# Nanobody substitutions against a Segetibacter sigma-70 domain protein

The target is the RNA polymerase sigma-70 region 2 domain-containing protein of Segetibacter aerophilus.

Target sequence: MTKSKIMRSSVEEDLLKVLLNNPSDGITELYDVYASVIYGSILKTVNDTDKASDILLEVFKEFIARVKAAQIGEETIFFCLYKIAQRIK

Starting nanobody, numbered sequentially: QVQLVESGGGLVRPGGSLRLSCAASGSTSRIIAMGWYRQAPGKQRELVARIFRLGSTVYADSVKGRFTISRDNAKNAVYLQMNSLKPEDTAVYYCNAFVPLEPNAEYWGQGTQVTVSS

Co-folded model of the target and the binder:
């Protein structure tokens, strides 16, 4: 199924609110949901587990900073993380 | 797949209380959030409350202080305790579950009617 509109769901908006209001829970939930998929994408590009782990950490750090600065736009969380990962590699 | 079954709706007088229950079954291990939406006749469906797997909650402003969402992970169930009910709370209440990274990320129950009337 093709998505003609790449926008966050209300649940994703609420997860971002959790991140801002309760960072420990928000970071944990965000990581539990997205880390493995993003890690796999990075690993396919760099083919080095230690480098991929370091990049994954930097991707999440950058994403959190953008959320705090209100600089993530309206894309899904996955797409935002993916774009950051593509930029850092 | 996830199936959601709501219960606990009914008719109650203003100021009364009700407790809604929603049980999830099927492939529930990837559910990260469950919640309640409501839809009154002629109005858009709106979020009432949501609870995340680790216990963080979000409430609509109109229900804060009156409604409490809670979760029993062992039963894969979520509850909405509704106190100090007002006629404005009259709606069909729908249980919702969010399963990220699936093509159909959200699952919905069939709804349960809540009517607050003298």
């Amino acid at each position: 199924m093709t998505k003609s509109k790449i926008m966050r769901s209300s649940v994703e908006e609420d997860l971002l609110k959790v991140l801002l209001n309760n960072p420990s829970d928000g970071i944990t939930e965000l990581y539990d949901v997205y880390a493995s998929v993003i890690y796999g994408s990075i690993l396919k590009t760099v083919n080095d587990t230690d480098k991929a782990s370091d990049i994954l950490l930097e991707v999440f750090k950058e994403f959190i900073a953008r959320v705090k600065a209100a600089q993530i736009g309206e894309e899904t969380i996955f797409f935002c993380l993916y774009k950051i990962a593509q930029r850092i590699k | 797949q996830v199936q959601l079954v709501e219960s606990g709706g009914g008719l109650v007088r203003p100021g009364g209380s009700l407790r809604l229950s929603c049980a999830a079954s099927g492939s529930t291990s990837r559910i990260i959030a469950m919640g309640w939406y409501r839809q009154a006749p002629g109005k858009q469906r709106e979020l009432v409350a949501r609870i995340f797997r680790l216990g963080s909650t979000v409430y609509a402003d109109s229900v804060k202080g009156r409604f409490t969402i809670s979760r029993d992970n062992a039963k894969n169930a979520v509850y909405l305790q509704m106190n100090s009910l007002k006629p404005e709370d009259t709606a069909v209440y729908y249980c919702n579950a969010f399963v990220p990274l699936e093509p159909n990320a959200e699952y919905w129950g069939q709804g349960t009617q809540v009517t607050v009337s003298s």

Every structure and binding effect described here is computed, and none is measured.

## CDR2 and neighbouring CDR1

Binder Phe52, in CDR2, rests against target Val11, Asp14, Leu15 and Val18. How does p.Phe52Val stack up against the starting design, which is the current lead?

Its predicted binding falls far behind, and no reliable pose emerges. Valine is probably too short to cover this mostly hydrophobic stretch of helix.

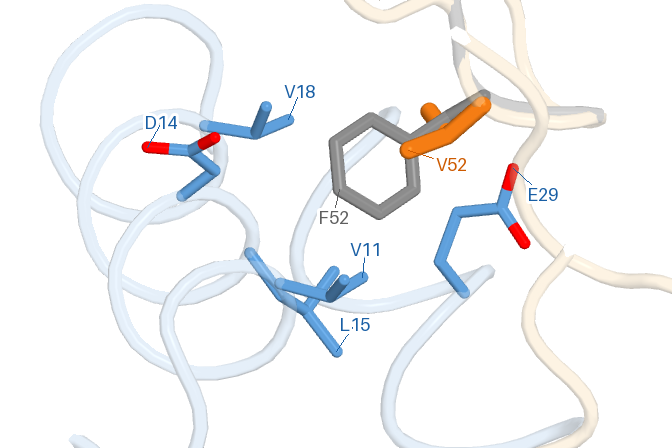
The p.Phe52Val variant is overlaid on the earlier pose near target Val11, Leu15 and Val18, with the old side chain gray, the new one orange and target residues blue. Only one of the repeated predictions is pictured each time, with dashes for its possible hydrogen bonds; the discussion ignores those that don't recur across predictions.

Binder Ile32, in CDR1, touches target Val33, while binder Leu54 lies against target Thr28 and Glu29. Does combining p.Ile32Leu and p.Leu54Phe with p.Phe52Val improve or worsen binding?

It worsens predicted binding, again without a dependable pose. Losing Phe52 could be explanation enough, so the other substitutions cannot be judged.

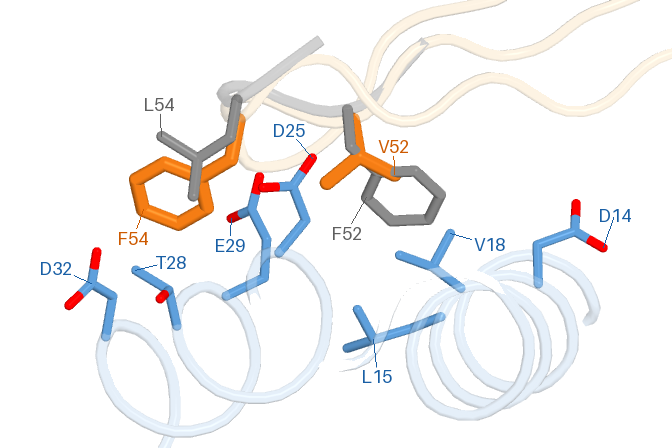
Substitutions p.Phe52Val and p.Leu54Phe are overlaid on the earlier pose near target Leu15, Thr28 and Glu29.

Were the binder to carry p.Ile32Lys alone, replacing the isoleucine beside target Val33, how would it fare?

It is predicted to bind far better and becomes the current lead. Lys32 keeps the Val33 contact while adding a salt bridge to target Asp32 and a hydrogen bond to that residue's backbone. Lysine probably suits this boundary because its hydrocarbon stem can lie on valine while its charged tip reaches the acid. Binder Leu101 and Glu106 also pick up target Phe78 and Val11, respectively.

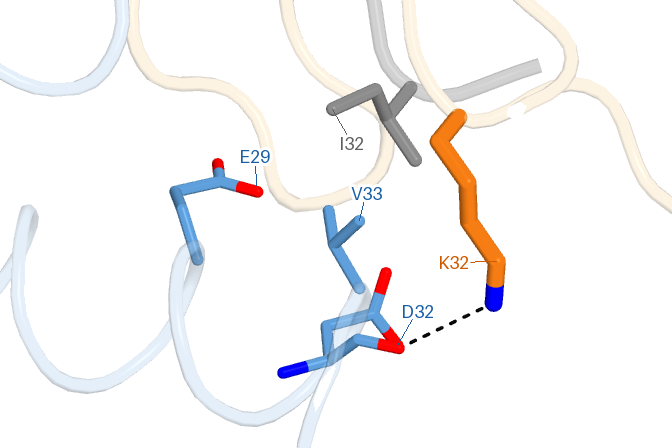
Substitution p.Ile32Lys is shown with target Glu29, Asp32 and Val33.

In CDR2, binder Ser56 touches target Val18 and hydrogen-bonds to target Glu29; binder Thr57 only grazes Val18. What do p.Ser56Tyr and p.Thr57Asp do to the interaction?

They loosen it greatly in the prediction. Tyr56 reaches target Asn22 and Asp25, and Asp57 finds no lasting partner. Meanwhile, binder Arg50 and Val58 lose their packing on target Asp14, and Phe52 loses Val18. The bulky ring may displace the loop, though adding an acid near an acidic surface could also hurt.

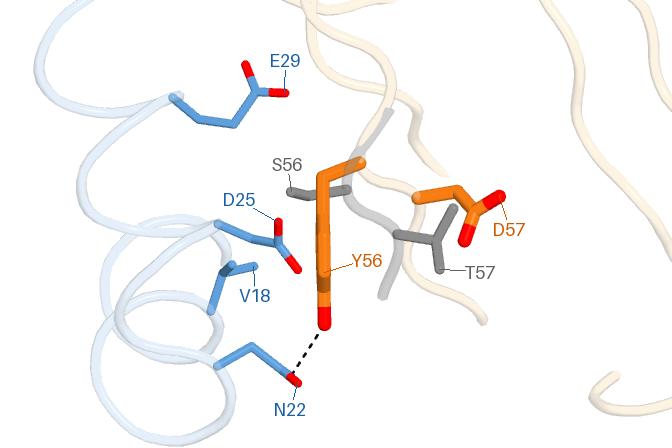
Substitutions p.Ser56Tyr and p.Thr57Asp are shown with target Val18, Asn22, Asp25 and Glu29.

## CDR3 and the flanking positions

Binder Phe98 and Glu106, both in CDR3, lie against target Val11. How does a design with p.Phe98Asn and p.Glu106Ser compare with the current lead?

It is roughly level in predicted binding and is not adopted. Asn98 still touches Val11, Ser106 makes no lasting contact, and binder Leu101 trades target Phe78 for Tyr34. Neither the ring nor the glutamate appears essential here.

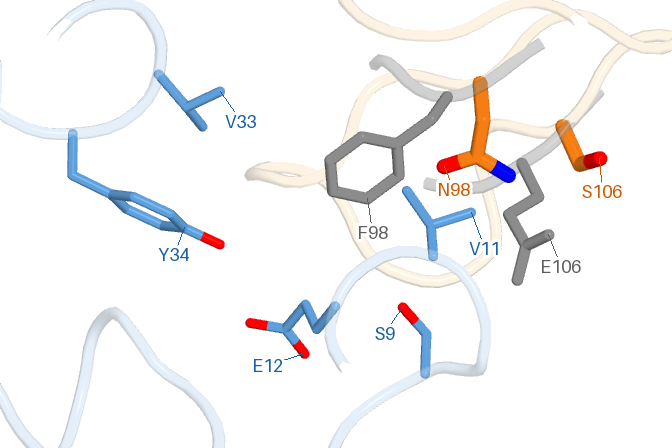
Substitutions p.Phe98Asn and p.Glu106Ser are shown with target Val11, Glu12 and Tyr34.

Binder Val58, in CDR2, sits against target Asp14. Can you tell whether p.Val58His helps or harms binding?

It harms predicted binding severely. His58 still meets Asp14, so the contacts do not explain the loss. A larger, more polar ring may fit poorly where valine sits.

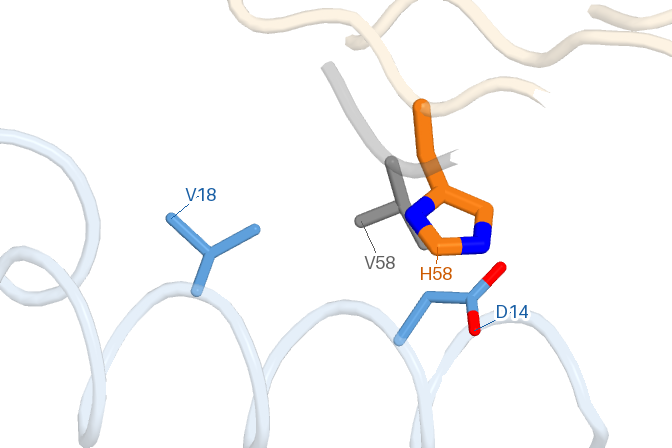
Substitution p.Val58His is shown with target Asp14 and Val18.

Binder Phe52 now spans target Val11, Asp14, Leu15, Val18 and Glu29, with binder Val58 on Asp14 and Phe98 on Val11. How would the binder fare with p.Phe52Leu, p.Val58Leu and p.Phe98Leu?

It would likely bind far worse, and the model yields no trustworthy pose. All three positions stay hydrophobic, which suggests that shape matters too, although the blame cannot be divided.

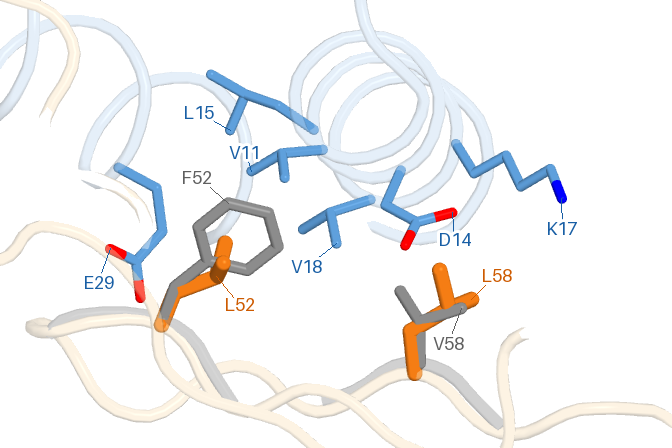
Substitutions p.Phe52Leu and p.Val58Leu are overlaid on the earlier pose near target Asp14, Leu15 and Val18.

Binder Arg30, in CDR1, has no consistent partner on the target. What does p.Arg30Ser do to the interaction?

Nothing notable is predicted, and the current lead stays. Serine makes no stable contact either, so this position appears to lie outside the interface.

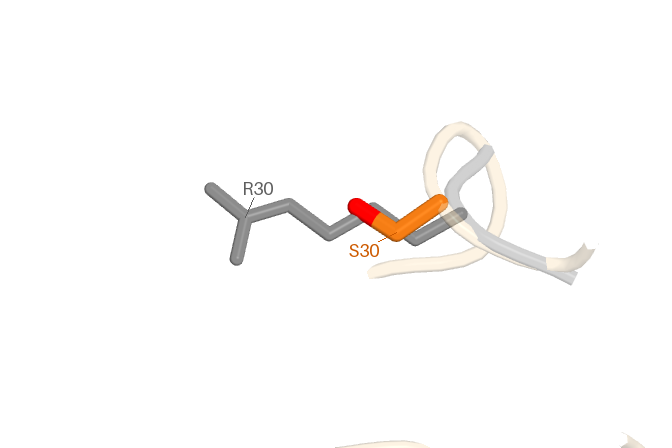
Substitution p.Arg30Ser is shown with no target residue close enough to draw.

Binder Leu101 leans on target Val37 and Phe78, and binder Glu106 on target Val11. Where do p.Leu101Tyr and p.Glu106Gly leave the design relative to the current lead?

They leave it behind in predicted binding. Tyr101 keeps leucine's partners and Gly106 lets go of Val11, while binder Arg50 gains a hydrogen bond to target Ser10. Losing the Val11 contact was tolerated with serine at 106, so tyrosine's bulk or glycine's flexibility is a likelier cause.

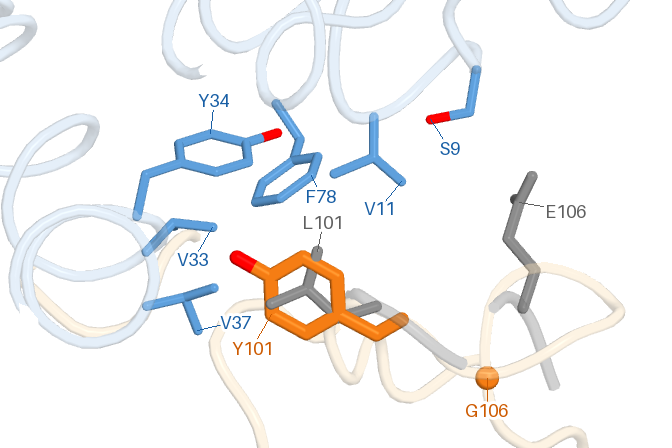
Substitutions p.Leu101Tyr and p.Glu106Gly are shown with target Val11, Val37 and Phe78.

Binder Ser56 contacts target Val18 and Glu29, binder Leu101 contacts target Val37 and Phe78, and CDR3's Pro103 has no regular partner. Do p.Ser56Ala, p.Leu101Gly and p.Pro103Ile together improve or worsen binding?

They improve predicted binding, and all three enter the current lead. Ala56 retains the packing and the backbone hydrogen bond to Glu29, Gly101 only brushes leucine's partners, and Ile103 stays clear of the target. Binder Lys32 gains packing on target Asp32, Pro100 on target Tyr34, and Arg50 bonds to target Ser10, though Phe52 loses Val18 and Glu106 loses Val11. The loops may settle more comfortably, but no single substitution can take the credit.

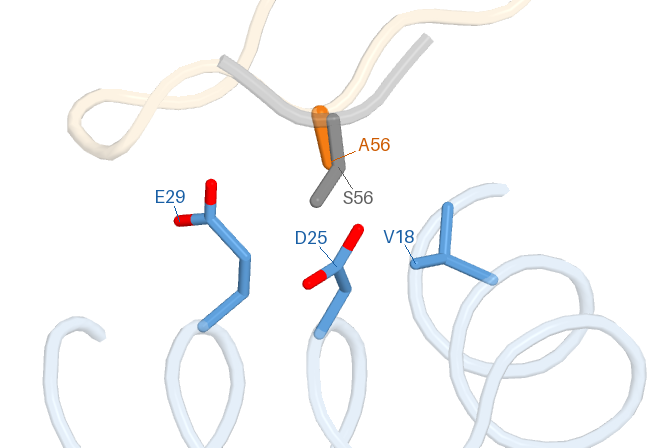
Substitution p.Ser56Ala is shown with target Val18, Asp25 and Glu29.

## The surface from target Asp14 to Asp32

In this lead, binder Phe52 covers target Val11, Asp14, Leu15 and Glu29. How would p.Phe52Val fare in these surroundings?

It is expected to bind far worse. The binder shifts, placing Val52 against target Glu29, Asp32 and Val33. Binder Lys32 gives up its backbone bond to Asp32 and bonds to target Ser36, while Arg50 pairs with Glu29. The phenyl ring probably anchors the original orientation, and the replacement contacts do not compensate.

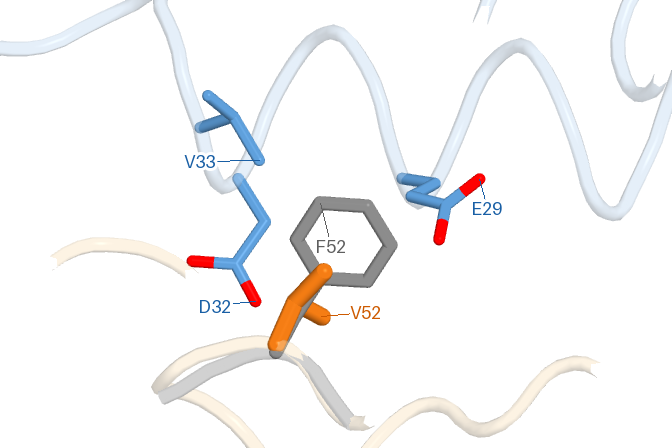
For p.Phe52Val, the old binder is overlaid on the variant's pose near target Glu29, Asp32 and Val33.

Binder Lys32 bonds to the backbone of target Asp32 and touches target Val33. Binder Leu54 lies on target Thr28, Glu29 and Asp32, with a backbone hydrogen bond to Glu29. What effect do p.Lys32Arg and p.Leu54Pro have?

The predicted interaction is much looser, and the pose moves. Arg32 forms a salt bridge with Asp32 and touches target Tyr31, but Pro54 disengages and binder Gly55 loses its own backbone bond to Glu29. Proline lacks an amide hydrogen and constrains the turn, making it a plausible culprit, though arginine is not tested separately.

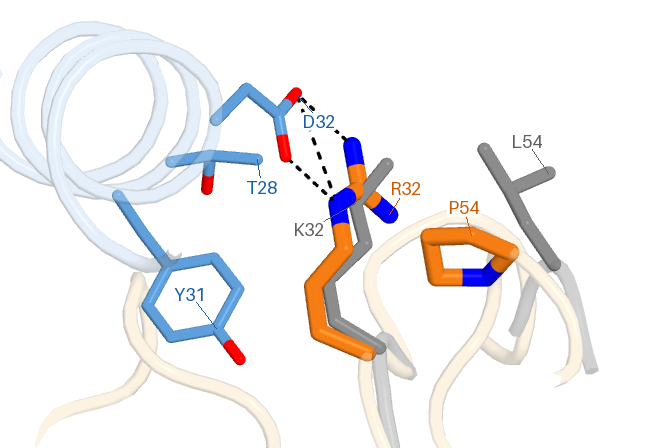
For p.Lys32Arg and p.Leu54Pro, the old binder is overlaid on the variant's pose near target Thr28, Tyr31 and Asp32.

Binder Ala33, in CDR1, skims target Val11, binder Arg53 forms a salt bridge with target Asp32, and binder Glu106 skims target Ser9 and Val11. How do p.Ala33Ile, p.Arg53Ser and p.Glu106Arg stack up against the current lead?

The design trails far behind in predicted binding. The binder repositions, and none of the new side chains holds a contact. Removing the Arg53 charge pair is a reasonable suspect, but the effects are entangled.

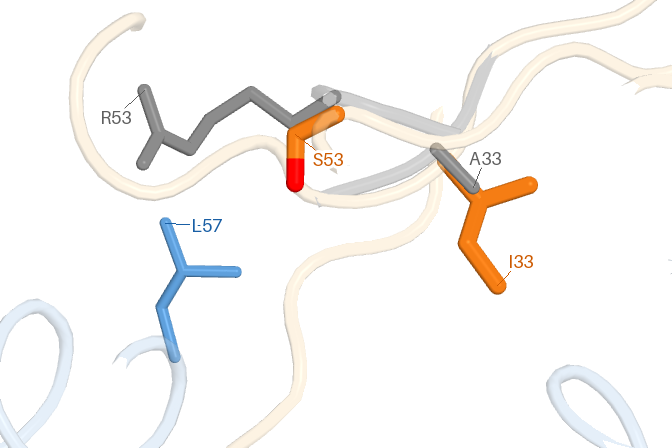
For p.Arg53Ser and p.Ala33Ile, the old binder is overlaid on the variant's pose near target Leu57.

Binder Asn104, in CDR3, hydrogen-bonds to target Glu12, while Phe52 covers the patch around target Leu15 and Arg53 pairs with target Asp32. Do p.Phe52Trp, p.Arg53Ser and p.Asn104Gln strengthen or weaken binding?

They weaken it sharply in the model. Trp52 gains target Val18 but leaves Val11, Ser53 offers Asp32 a hydrogen bond in place of the salt bridge, and Gln104 loses Glu12. Both designs with Ser53 fare badly, which hints that the positive charge matters, although neither isolates it.

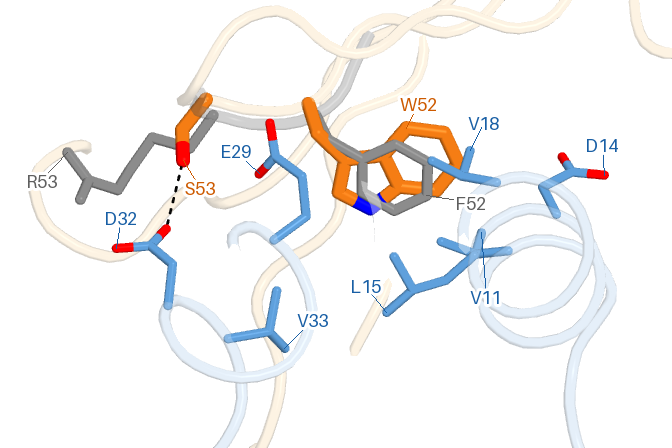
Substitutions p.Phe52Trp and p.Arg53Ser are shown with target Val11, Leu15, Val18 and Asp32.

## The surroundings of target Val11 and Val33

Binder Phe98 rests on target Val11. Were the binder to carry p.Phe98Lys, how would it fare?

It would likely bind far worse. Lys98 still touches Val11, but binder Arg50 loses its bond to target Ser10 and its packing on Asp14, and Lys32 loses packing on target Asp32. Since neutral asparagine was tolerated in an earlier combination, the trouble is probably a long, charged side chain beside a hydrophobic spot, more than the missing ring.

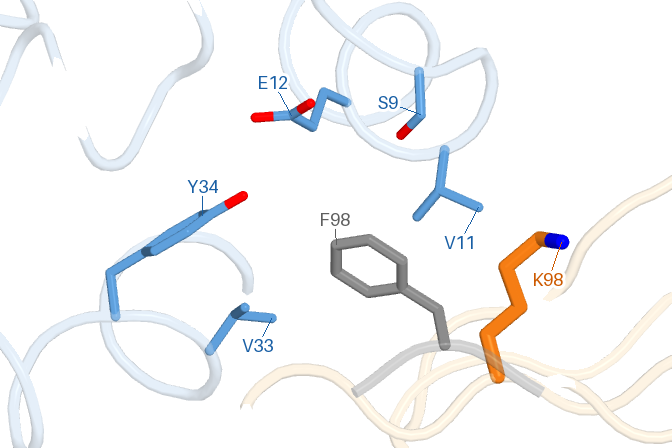
Substitution p.Phe98Lys is shown with target Val11, Glu12 and Val33.

Binder Ala33 only just reaches target Val11, and CDR3's Glu102 lies against target Phe78. What do p.Ala33Ile and p.Glu102Pro do to the interaction?

They are predicted to tighten it, and this design becomes the current lead. Ile33 nestles against target Val11 and Val33, and Pro102 keeps Phe78. Binder Phe52 exchanges Val11 for Val18, and Arg53 adds packing on target Asp32, while Lys32 loses its packing there and Arg50 loses Ser10. Isoleucine may fill a hydrophobic gap and proline may steady the loop, but their shares are unknown. Ile33 also appeared in a much poorer design, so its value may depend on the accompanying substitutions.

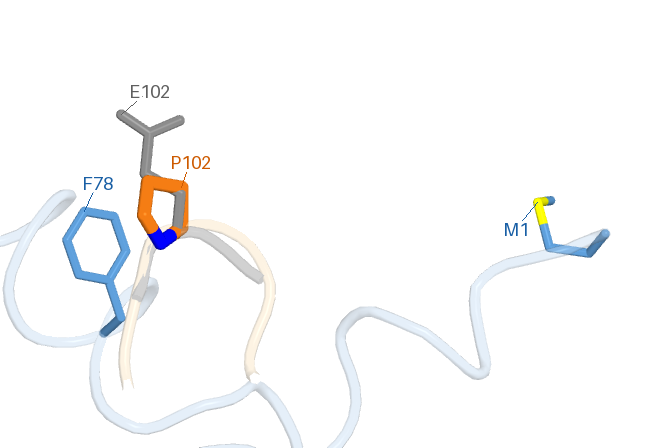
Substitution p.Glu102Pro is shown with target Met1 and Phe78.

Binder Ile33 now contacts target Val11 and Val33, Leu54 contacts target Thr28, Glu29 and Asp32, and Asn104 bonds to target Glu12. How do p.Ile33Pro, p.Leu54Tyr and p.Asn104Leu compare with the current lead?

They come out behind in predicted binding. Pro33 and Tyr54 keep their predecessors' partners, but Leu104 cannot make the Glu12 hydrogen bond. Binder Lys32 swaps its backbone bond to target Asp32 for a salt bridge, and Pro100 loses target Tyr34. The lost hydrogen bonds may matter, as may backbone strain from proline.

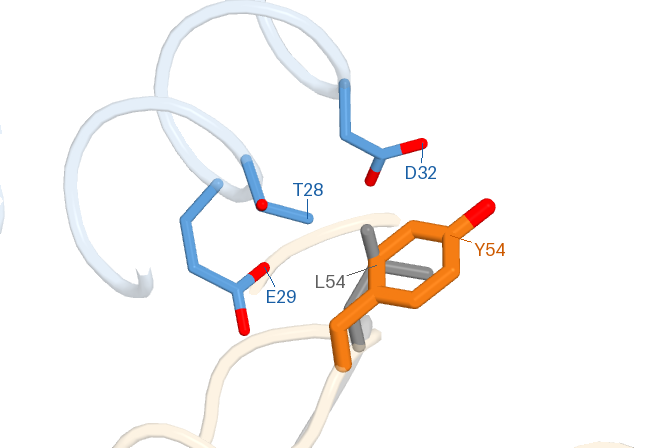
Substitution p.Leu54Tyr is shown with target Thr28, Glu29 and Asp32.

Binder Arg30 still has no regular contact with the target. Does p.Arg30Ser improve or worsen binding in this lead?

Neither; it looks neutral in the prediction and is not kept. Ser30 also stays off the target, suggesting that a positive charge does little without a partner in reach.

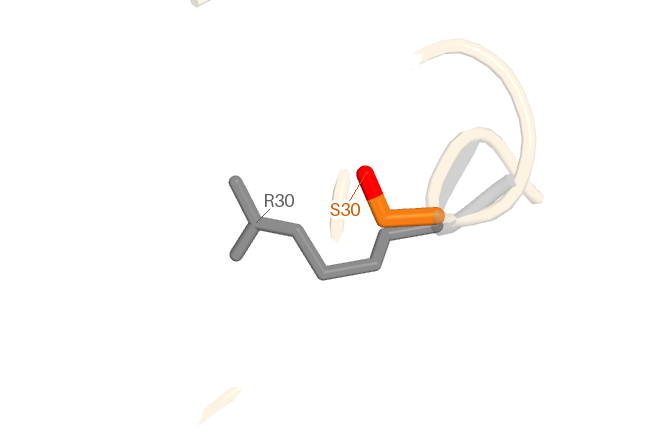
Substitution p.Arg30Ser is shown without any target residue near enough to appear.

Binder Phe52 lies across target Asp14, Leu15, Val18 and Glu29, and Leu54 across target Thr28, Glu29 and Asp32. How would a design with p.Phe52Val and p.Leu54Gln fare?

Its expected binding is far worse. Val52 touches target Glu29 and Val33, and Gln54 keeps only Asp32. Binder Lys32 turns to target Ser36 and Arg50 to Glu29, echoing the rearrangement seen with Val52 alone. The missing ring is therefore the likely main cause.

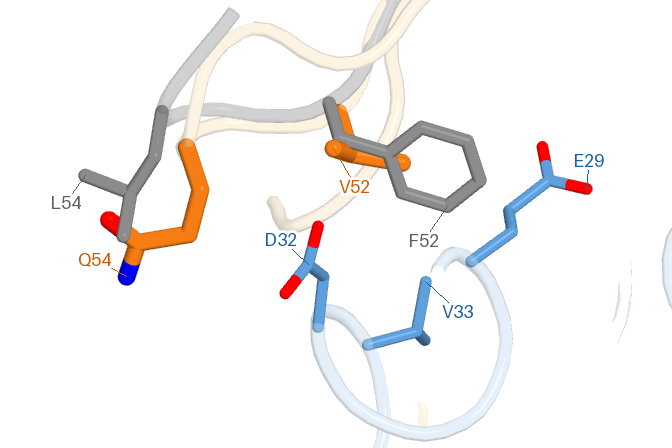
For p.Phe52Val and p.Leu54Gln, the old binder is overlaid on the variant's pose near target Glu29, Asp32 and Val33.

## What this target wants from a binder

The best design overall carries p.Ile32Lys, p.Ala33Ile, p.Ser56Ala, p.Leu101Gly, p.Glu102Pro and p.Pro103Ile. It is predicted to bind far better than the starting nanobody, with a confidently modelled interface.

Final sequence: QVQLVESGGGLVRPGGSLRLSCAASGSTSRIKIMGWYRQAPGKQRELVARIFRLGATVYADSVKGRFTISRDNAKNAVYLQMNSLKPEDTAVYYCNAFVPGPINAEYWGQGTQVTVSS

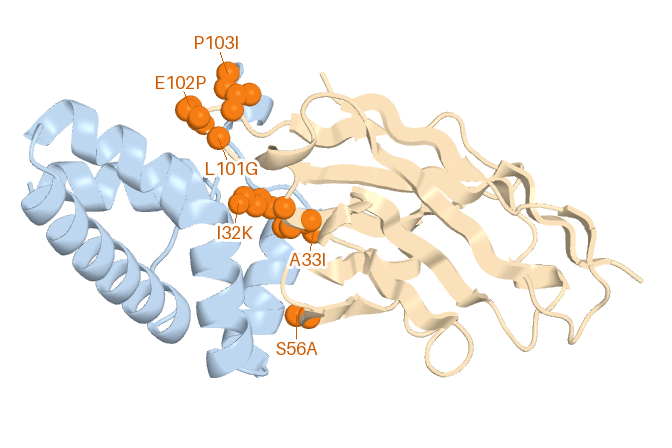
The final complex shows the target in pale blue and the binder in pale orange, with side chains that differ from the start as orange spheres.

The predictions favor a binder that covers the target's hydrophobic helical surface and meets the surrounding acids with well-placed partners. Binder Phe52 belongs over target Leu15 and Val18, and Lys32, the only gain traced to a single substitution, belongs beside target Asp32 and Val33. Binder Arg50 and Arg53 supply positive charges for target Asp14 and Asp32. The backbone of binder residues 54 to 56 hydrogen-bonds to target Glu29, with leucine favored at 54, a small side chain at 56 and compact valine at 58.

With less certainty, the predictions favor binder Ile33 between target Val11 and Val33, an uncharged residue at 98, Asn104 for target Glu12, and Pro100, Gly101 and Pro102 near target Tyr34 and Phe78. Binder position 30 accepts arginine or serine.

They argue most clearly against valine at binder position 52, histidine at 58 and lysine at 98. On evidence from combined substitutions only, they also discourage other replacements for Phe52, proline at 54, tyrosine at 56 or 101, and loss of the charge at 53.